User: The target is a stress responsive protein from Bacillales: MNTSNIKHMVVFKLHGGKNNANAEQFLKISEEELTTIPGVEQFEVLRQVSAKADYDYGFSMVFANQAAYEAYNNHPVHTQYVAERWMKEVSSFQEIDFQIFE

The starting design is an antibody Fv: VH: QVQLQQSGPRLVRPSQTLSLTCAISGDSINRDASIWSWIRQSPSRGLEWLGRTLYYKKFFDDYAVSVKSRITVNPDTSRNQFTLQLNSVTPEDTALYYCAREPPEEGQHLFGFAYWGQGTLVTVSS VL: QSALTQPASVSGSPGQSITISCTGTSSDVGYSPGYSWYQQHPDKAPKVLLYEDSERPSGVSSRFSGSKSGNTASLTISGLQAEDQADYHCSSGTIDGLWVFGGGTKLTVL

Predicted complex (target, then binder):
Amino acid sequence: MNTSNIKHMVVFKLHGGKNNANAEQFLKISEEELTTIPGVEQFEVLRQVSAKADYDYGFSMVFANQAAYEAYNNHPVHTQYVAERWMKEVSSFQEIDFQIFE
Amino acid sequence: QVQLQQSGPRLVRPSQTLSLTCAISGDSINRDASIWSWIRQSPSRGLEWLGRTLYYKKFFDDYAVSVKSRITVNPDTSRNQFTLQLNSVTPEDTALYYCAREPPEEGQHLFGFAYWGQGTLVTVSS
Amino acid sequence: QSALTQPASVSGSPGQSITISCTGTSSDVGYSPGYSWYQQHPDKAPKVLLYEDSERPSGVSSRFSGSKSGNTASLTISGLQAEDQADYHCSSGTIDGLWVFGGGTKLTVL
């Protein structure tokens, strides 16, 4: 990553908690749909391994700059995904966006 | 605090369209991740979720399968309200109708339906 | 007919504990966001008692507790009081991200 890159992360819980049968489908479909959006790089599906955190899963991705991140956030596929999938299945989440510290 | 105020007629004739309005105060119908629902209650069916309008950058809707062919939920941002339209009603649509705010995605807590309108008893009869 | 089955009525005496069941069909209910429970007194809107199977909103007495086993959710009311006489409704999310309600249970306190 260079200093203009944005690492967009989200940590979340699904309704029904860990080992929910719908969890694997949600994670798979999320990766399939979100990675079709231009500018999404290094997409990762993450599992919580800390006993100290209250979130079970995460997504991580990289955007070239703020403009690419905003285009992703406003993309019709992203909008549809949030309304049809995210808002229905995610019980809590926190978004965390980083750049390299200079 | 969020408050939901209902209005609409209490008597509708069979085959006509039932139309109810829910006015929102203390929140905005077009707040991102907001969800606004209609629920009805009758002795024969208990509580029945009918459908919703939800806002995320634009409005989306979802309807219960049992009424999907007859129902429309319409948002109105200028009046900060949403309406229920149920077409081709029969006496089986006689019920106490509620609007409700569906729990928001944002803020970690899905409390169930915590905010309800006052209820409107609608009778479908000749 | 509801996709969630509740007993039509239950009764108990003051000070006792009672349990109300809510059983879903196996295919379309009991999924995200989980089970919720509502108390409804006459002429009033339902009030949420529990959400996500067992979580209790602030201001709801700890006498109300919830659990889930398989496709059956349970509401338990301990230390039954006269004011608990009401209708109780369960709800669940469906696999398609929608909501369904049970038929309701009338609790009588004798």

How does it sit?

Expert: All structures and binding outcomes here are computed, not measured. H: and L: mark the binder's heavy and light chains, each numbered sequentially; target residues have no prefix.

CDR-H2 lies against a helical surface, with H:L54, H:Y56 and H:F60 covering T79, Q80, V82, A83 and M87, and H:K57 reaching N73 and N74. CDR-H1 also meets M87, while CDR-H3 and CDR-L1 flank H15.

User: H:F60 rests on T79, Q80 and A83, and H:Q108 in CDR-H3 grazes Y55, S91 and S92. What about H:F60S with H:Q108R?

Expert: The pair is predicted to be damaging. No reliable pose emerges, and neither substitution can be singled out.

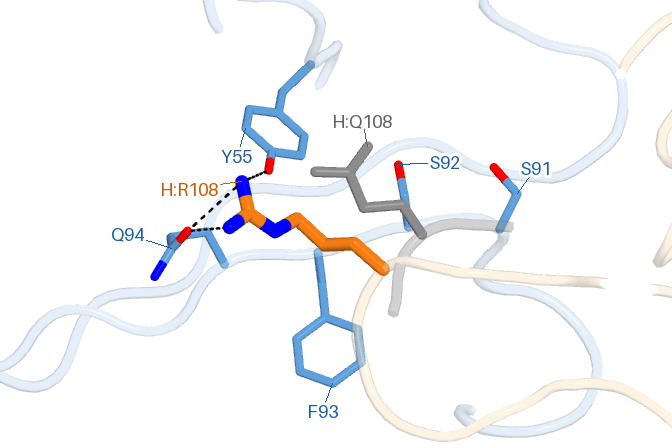
H:Q108R near Y55, S91 and S92, with the old side chain gray, the new one orange and target residues blue. Dashes in these pictures mark polar contacts in a single prediction; a bond that most other predictions lack is treated as absent in the text.

User: H:Y56 lies against T79 and V82. What does H:Y56Q do?

Expert: It is predicted to be severely damaging, leaving the pose uncertain. Flexible, polar glutamine probably cannot replace a flat ring against this helix.

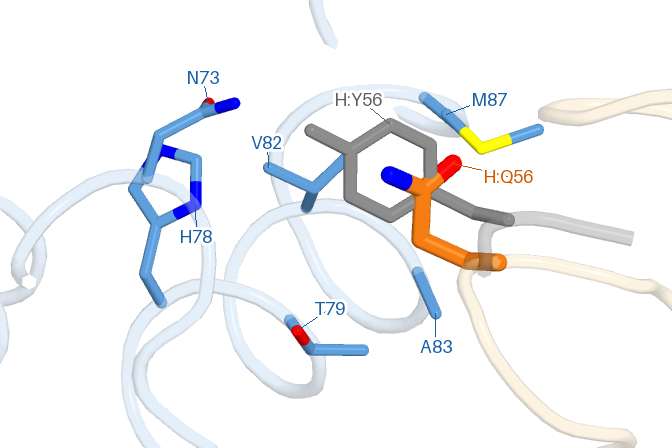
H:Y56Q beside T79 and V82.

User: And H:F60L on that helix, with L:P33Y, which replaces a CDR-L1 proline touching H15?

Expert: Together they are predicted to be damaging, with no dependable pose. Losing the phenyl ring or crowding H15 could be responsible.

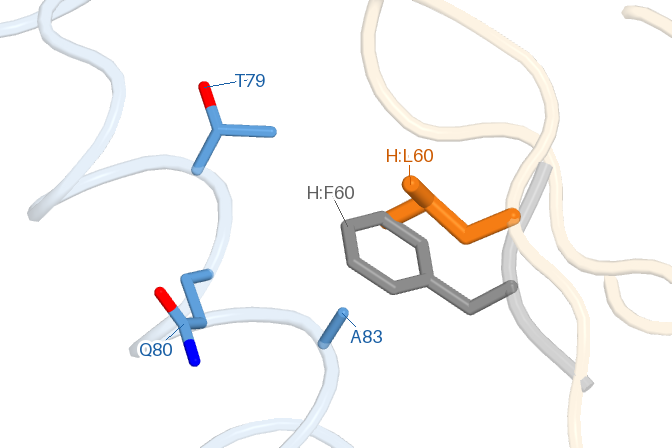
H:F60L beside T79, Q80 and A83.

User: H:L110 in CDR-H3 contacts H15 and S91. How does H:L110D fare?

Expert: It is predicted to be tolerated, without gain, so it is not kept. Aspartate makes no lasting contact, while H:Y56 picks up M87. The leucine's packing seems dispensable.

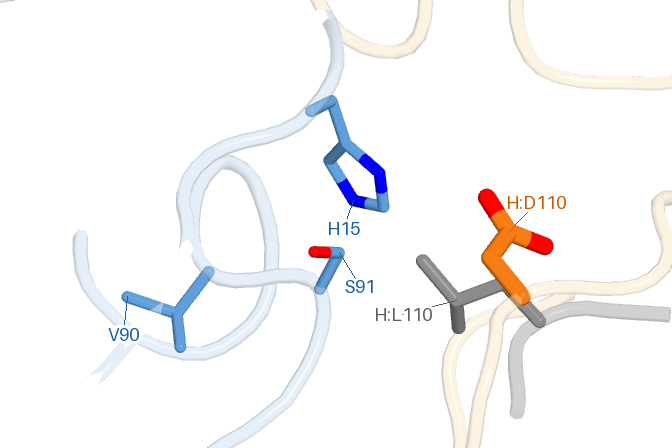
H:L110D near H15, V90 and S91.

User: What about H:Y56F, removing the hydroxyl from the ring on T79 and V82?

Expert: The prediction is neutral: tolerated, but not carried forward. The pose shifts, and phenylalanine covers T79, V82 and M87, suggesting that the ring matters more than the hydroxyl.

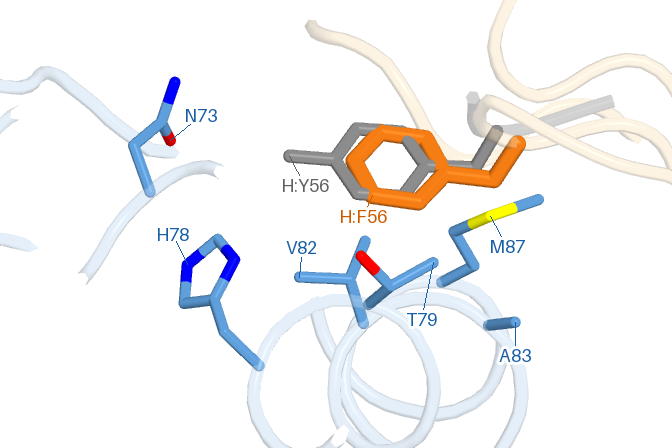
H:Y56F among T79, V82 and M87.

User: Suppose H:F60I, at the T79, Q80 and A83 patch, accompanies H:L110D, by H15 and S91?

Expert: That design is predicted to be very damaging and cannot be placed reliably. Since H:L110D alone is tolerated, suspicion falls on isoleucine, whose branched shape may fit the helix poorly.

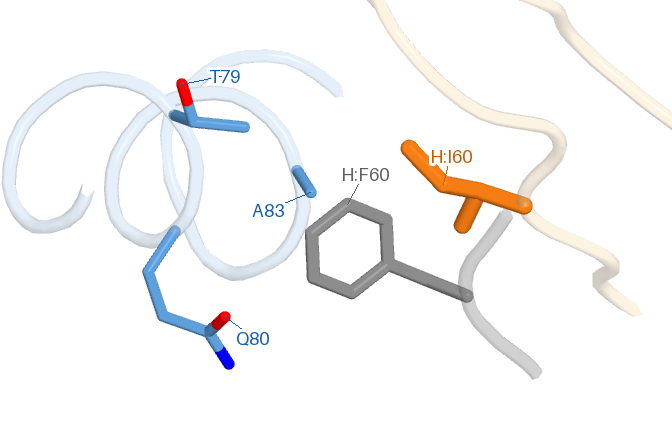
H:F60I beside T79, Q80 and A83.

User: H:K57 hydrogen-bonds to N74 and the N73 backbone. What if H:K57R joins H:Y56D, next door on T79 and V82?

Expert: A strongly damaging effect is predicted, with no settled pose. Putting a charge where the ring packed is plausibly costly, though arginine's share is unknown.

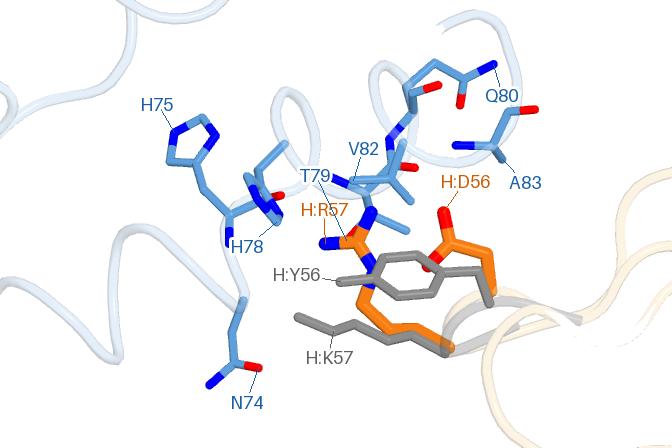
H:Y56D and H:K57R, overlaid on the parent's pose, near N74, T79 and V82.

User: And H:Y56W with H:K57S, at those same contacts?

Expert: This too is predicted to be highly damaging, and its placement is unclear. Tryptophan may be too bulky, or serine too short for lysine's hydrogen bonds.

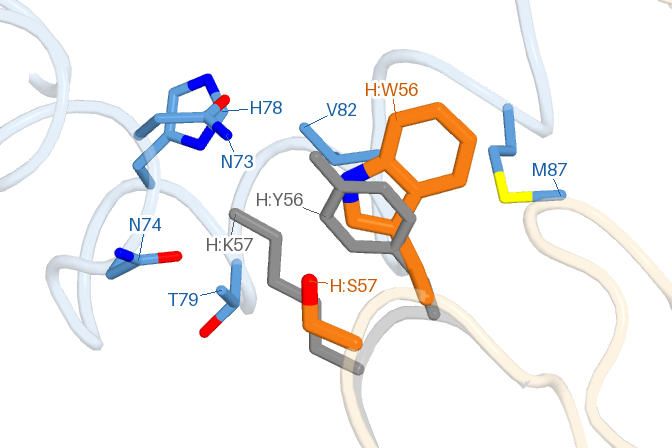
H:Y56W and H:K57S near N73, N74, T79 and V82.

User: H:R52 in CDR-H2 sits near K88, while L:S32 touches H15 and hydrogen-bonds to the K88 backbone. What about H:R52A with L:S32V?

Expert: The combination is predicted to be advantageous and becomes the parent. Alanine has no stable contact, and valine only brushes H15 and E89. In a shifted pose, H:F111 meets H15 and K88, L:I95 meets N22, and H:L110 leaves H15. Relieving repulsion between positive charges may help, but neither substitution is tested alone.

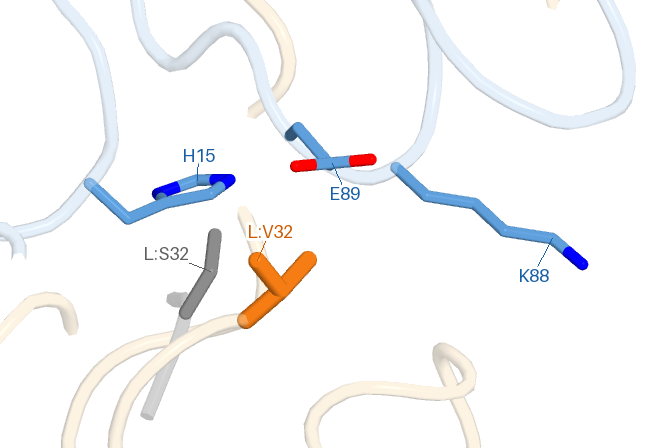
L:S32V near H15, K88 and E89.

User: L:I95 in CDR-L3 now leans on N22. How does L:I95H compare?

Expert: It is predicted to be damaging. Histidine still touches N22, but H:F111 loses H15, so the cost may be indirect.

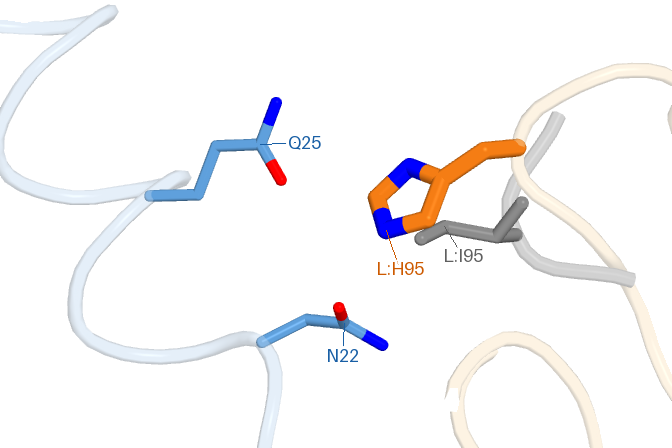
L:I95H beside N22 and Q25.

User: What about L:P33S, at the proline against H15?

Expert: This substitution is predicted to be highly advantageous and joins the parent. Serine only skims H15, so contacts do not explain the gain. Removing proline's backbone constraint might let the loop relax.

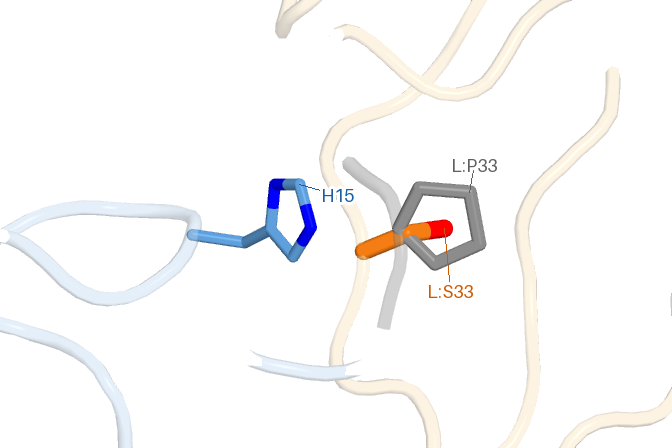
L:P33S beside H15.

User: In this parent, H:Q108 rests against S92. What does H:Q108D do?

Expert: Aspartate is predicted to be severely damaging. It holds no contact, and although H:K57 gains T79 and H:L110 gains S91, H:F111 loses H15 and the backbone hydrogen bond between H:G107 and F93 disappears. It may disturb the loop's pairing with the target strand.

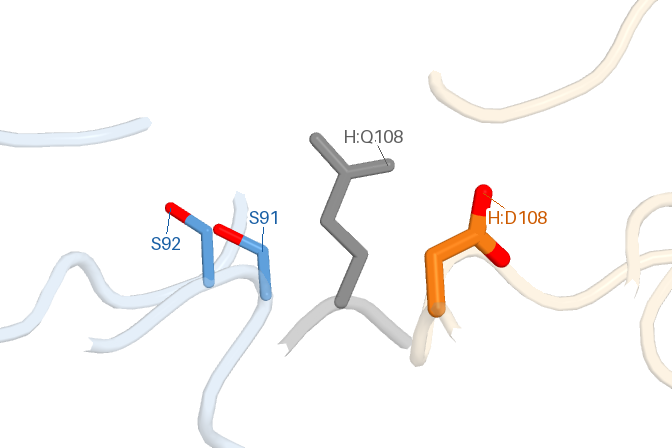
H:Q108D beside S91 and S92.

User: H:S34 in CDR-H1 scarcely reaches M87. And H:S34D?

Expert: The change is predicted to be very damaging. Aspartate finds no steady partner, and H:A33 and H:I35 both lose M87. H:K57 gains T79 and H:H109 bonds to the M87 backbone, but H:D62 approaches the similarly charged E84. The new charge probably unsettles the nonpolar packing around M87.

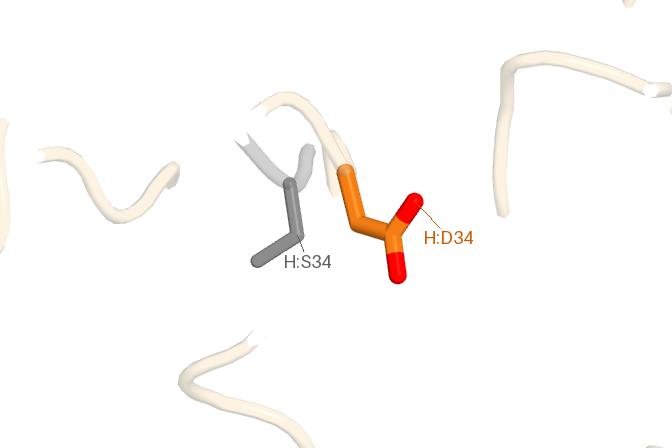
H:S34D, with no target residue close enough to draw.

User: What about H:F60S, removing the ring from T79, Q80 and A83, with L:V29I, at a CDR-L1 position lacking stable contacts?

Expert: These are predicted to be strongly damaging. The binder sits differently, with H:S60 hydrogen-bonding to E24 and L:I29 still unengaged. The phenylalanine likely anchors the usual pose, though it is never changed alone.

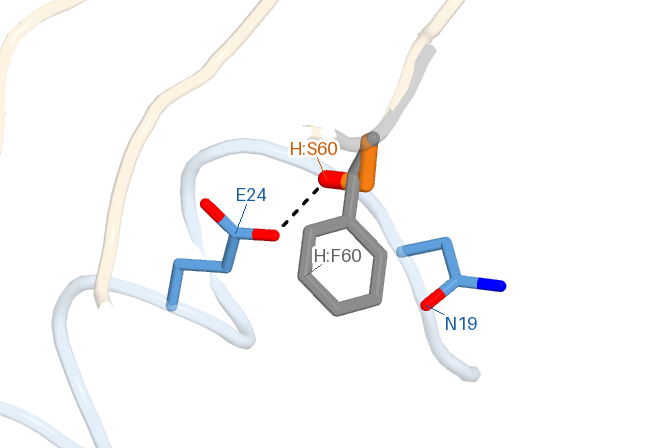
H:F60S near N19 and E24, with the parent overlaid on the new pose.

User: How does H:K57S fare alone, given lysine's bonds to N73 and N74?

Expert: By itself it is predicted to be severely damaging. Serine merely grazes T79, H:Y56 loses M87, and H:H109 gains W86. Lysine's reach to the asparagines appears important.

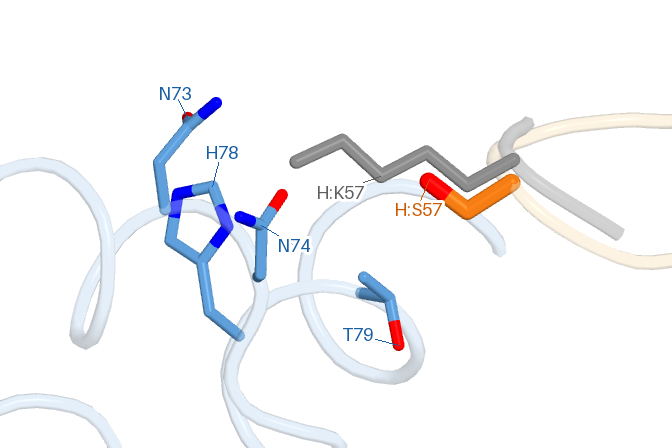
H:K57S near N73, N74 and T79.

User: L:V32 contacts N22 in the current parent. What about L:V32L?

Expert: Leucine is predicted to be tolerated, with little difference, so the parent stays. It keeps no contact, and H:Y56 trades M87 for H78. Valine's packing apparently contributes little.

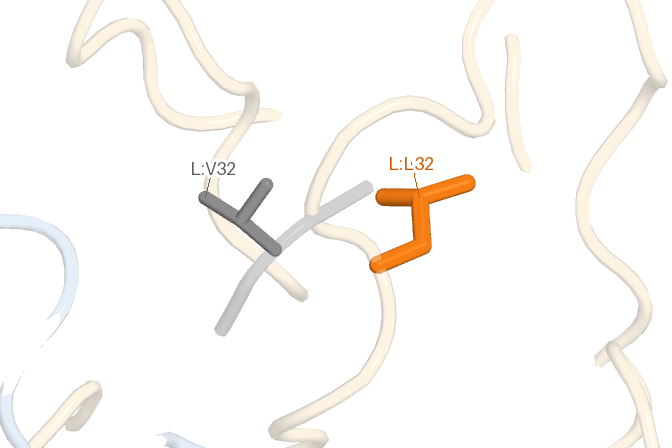
L:V32L, with the parent overlaid on the new pose and no target residue near enough to show.

User: H:A33 touches M87, while H:H109 in CDR-H3 touches M87 and F93 and pairs backbones with S91. What about H:A33F with H:H109F?

Expert: The two are predicted to be advantageous and are kept. H:F33 covers V82, M87 and F93. H:F109 retains histidine's contacts and adds W86 and V90, while H:Y56 exchanges M87 for H78. The rings probably fill a hydrophobic patch between helix and strand, though their contributions cannot be separated.

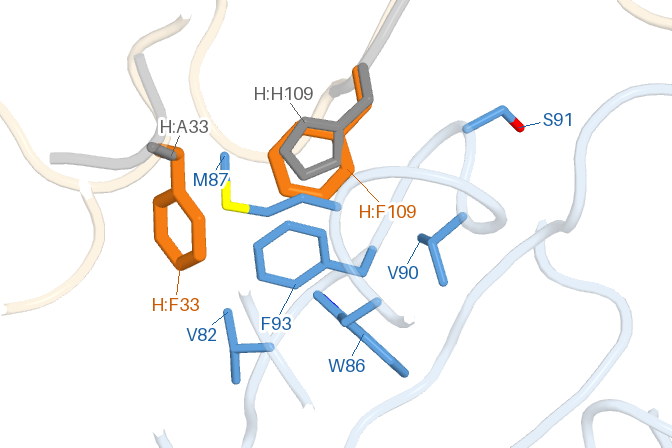
H:A33F and H:H109F among V82, W86, M87, V90 and F93.

User: Which design comes out best, and what does this target want?

Expert: The best carries H:A33F, H:R52A, H:H109F, L:S32V and L:P33S, and is predicted to bind far better than the start: VH: QVQLQQSGPRLVRPSQTLSLTCAISGDSINRDFSIWSWIRQSPSRGLEWLGATLYYKKFFDDYAVSVKSRITVNPDTSRNQFTLQLNSVTPEDTALYYCAREPPEEGQFLFGFAYWGQGTLVTVSS VL: QSALTQPASVSGSPGQSITISCTGTSSDVGYVSGYSWYQQHPDKAPKVLLYEDSERPSGVSSRFSGSKSGNTASLTISGLQAEDQADYHCSSGTIDGLWVFGGGTKLTVL

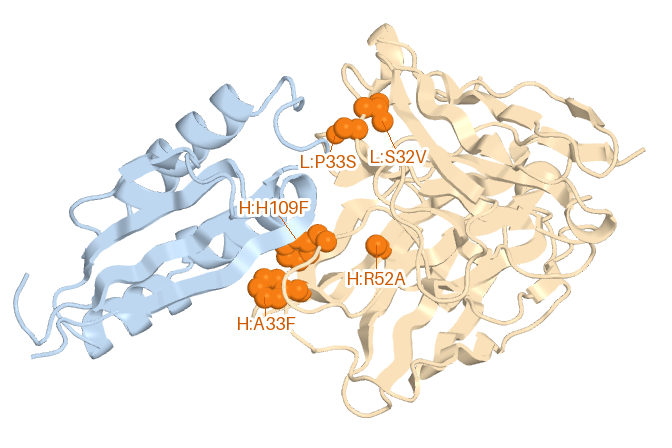
The final complex, with the target pale blue, the binder pale orange and side chains that differ from the start as orange spheres.

Its interface is modelled with confidence. Along the helix, the predictions favor tyrosine or phenylalanine at H:56, phenylalanine at H:60, and lysine at H:57 to reach N73 and N74. Around M87 and F93, they favor phenylalanines at H:33 and H:109 together, with the backbones of H:G107 and H:F109 bonded to the strand.

They also favor serine over proline at L:33, isoleucine over histidine at L:95, and alanine at H:52 paired with valine or leucine at L:32. In the best design, K88 forms a salt bridge with framework residue H:D62 and, like H15, rests against H:F111.

The predictions argue against aspartate at H:34 or H:108, shortening H:K57 to serine, and removing either aromatic ring from the helix at H:56 or H:60.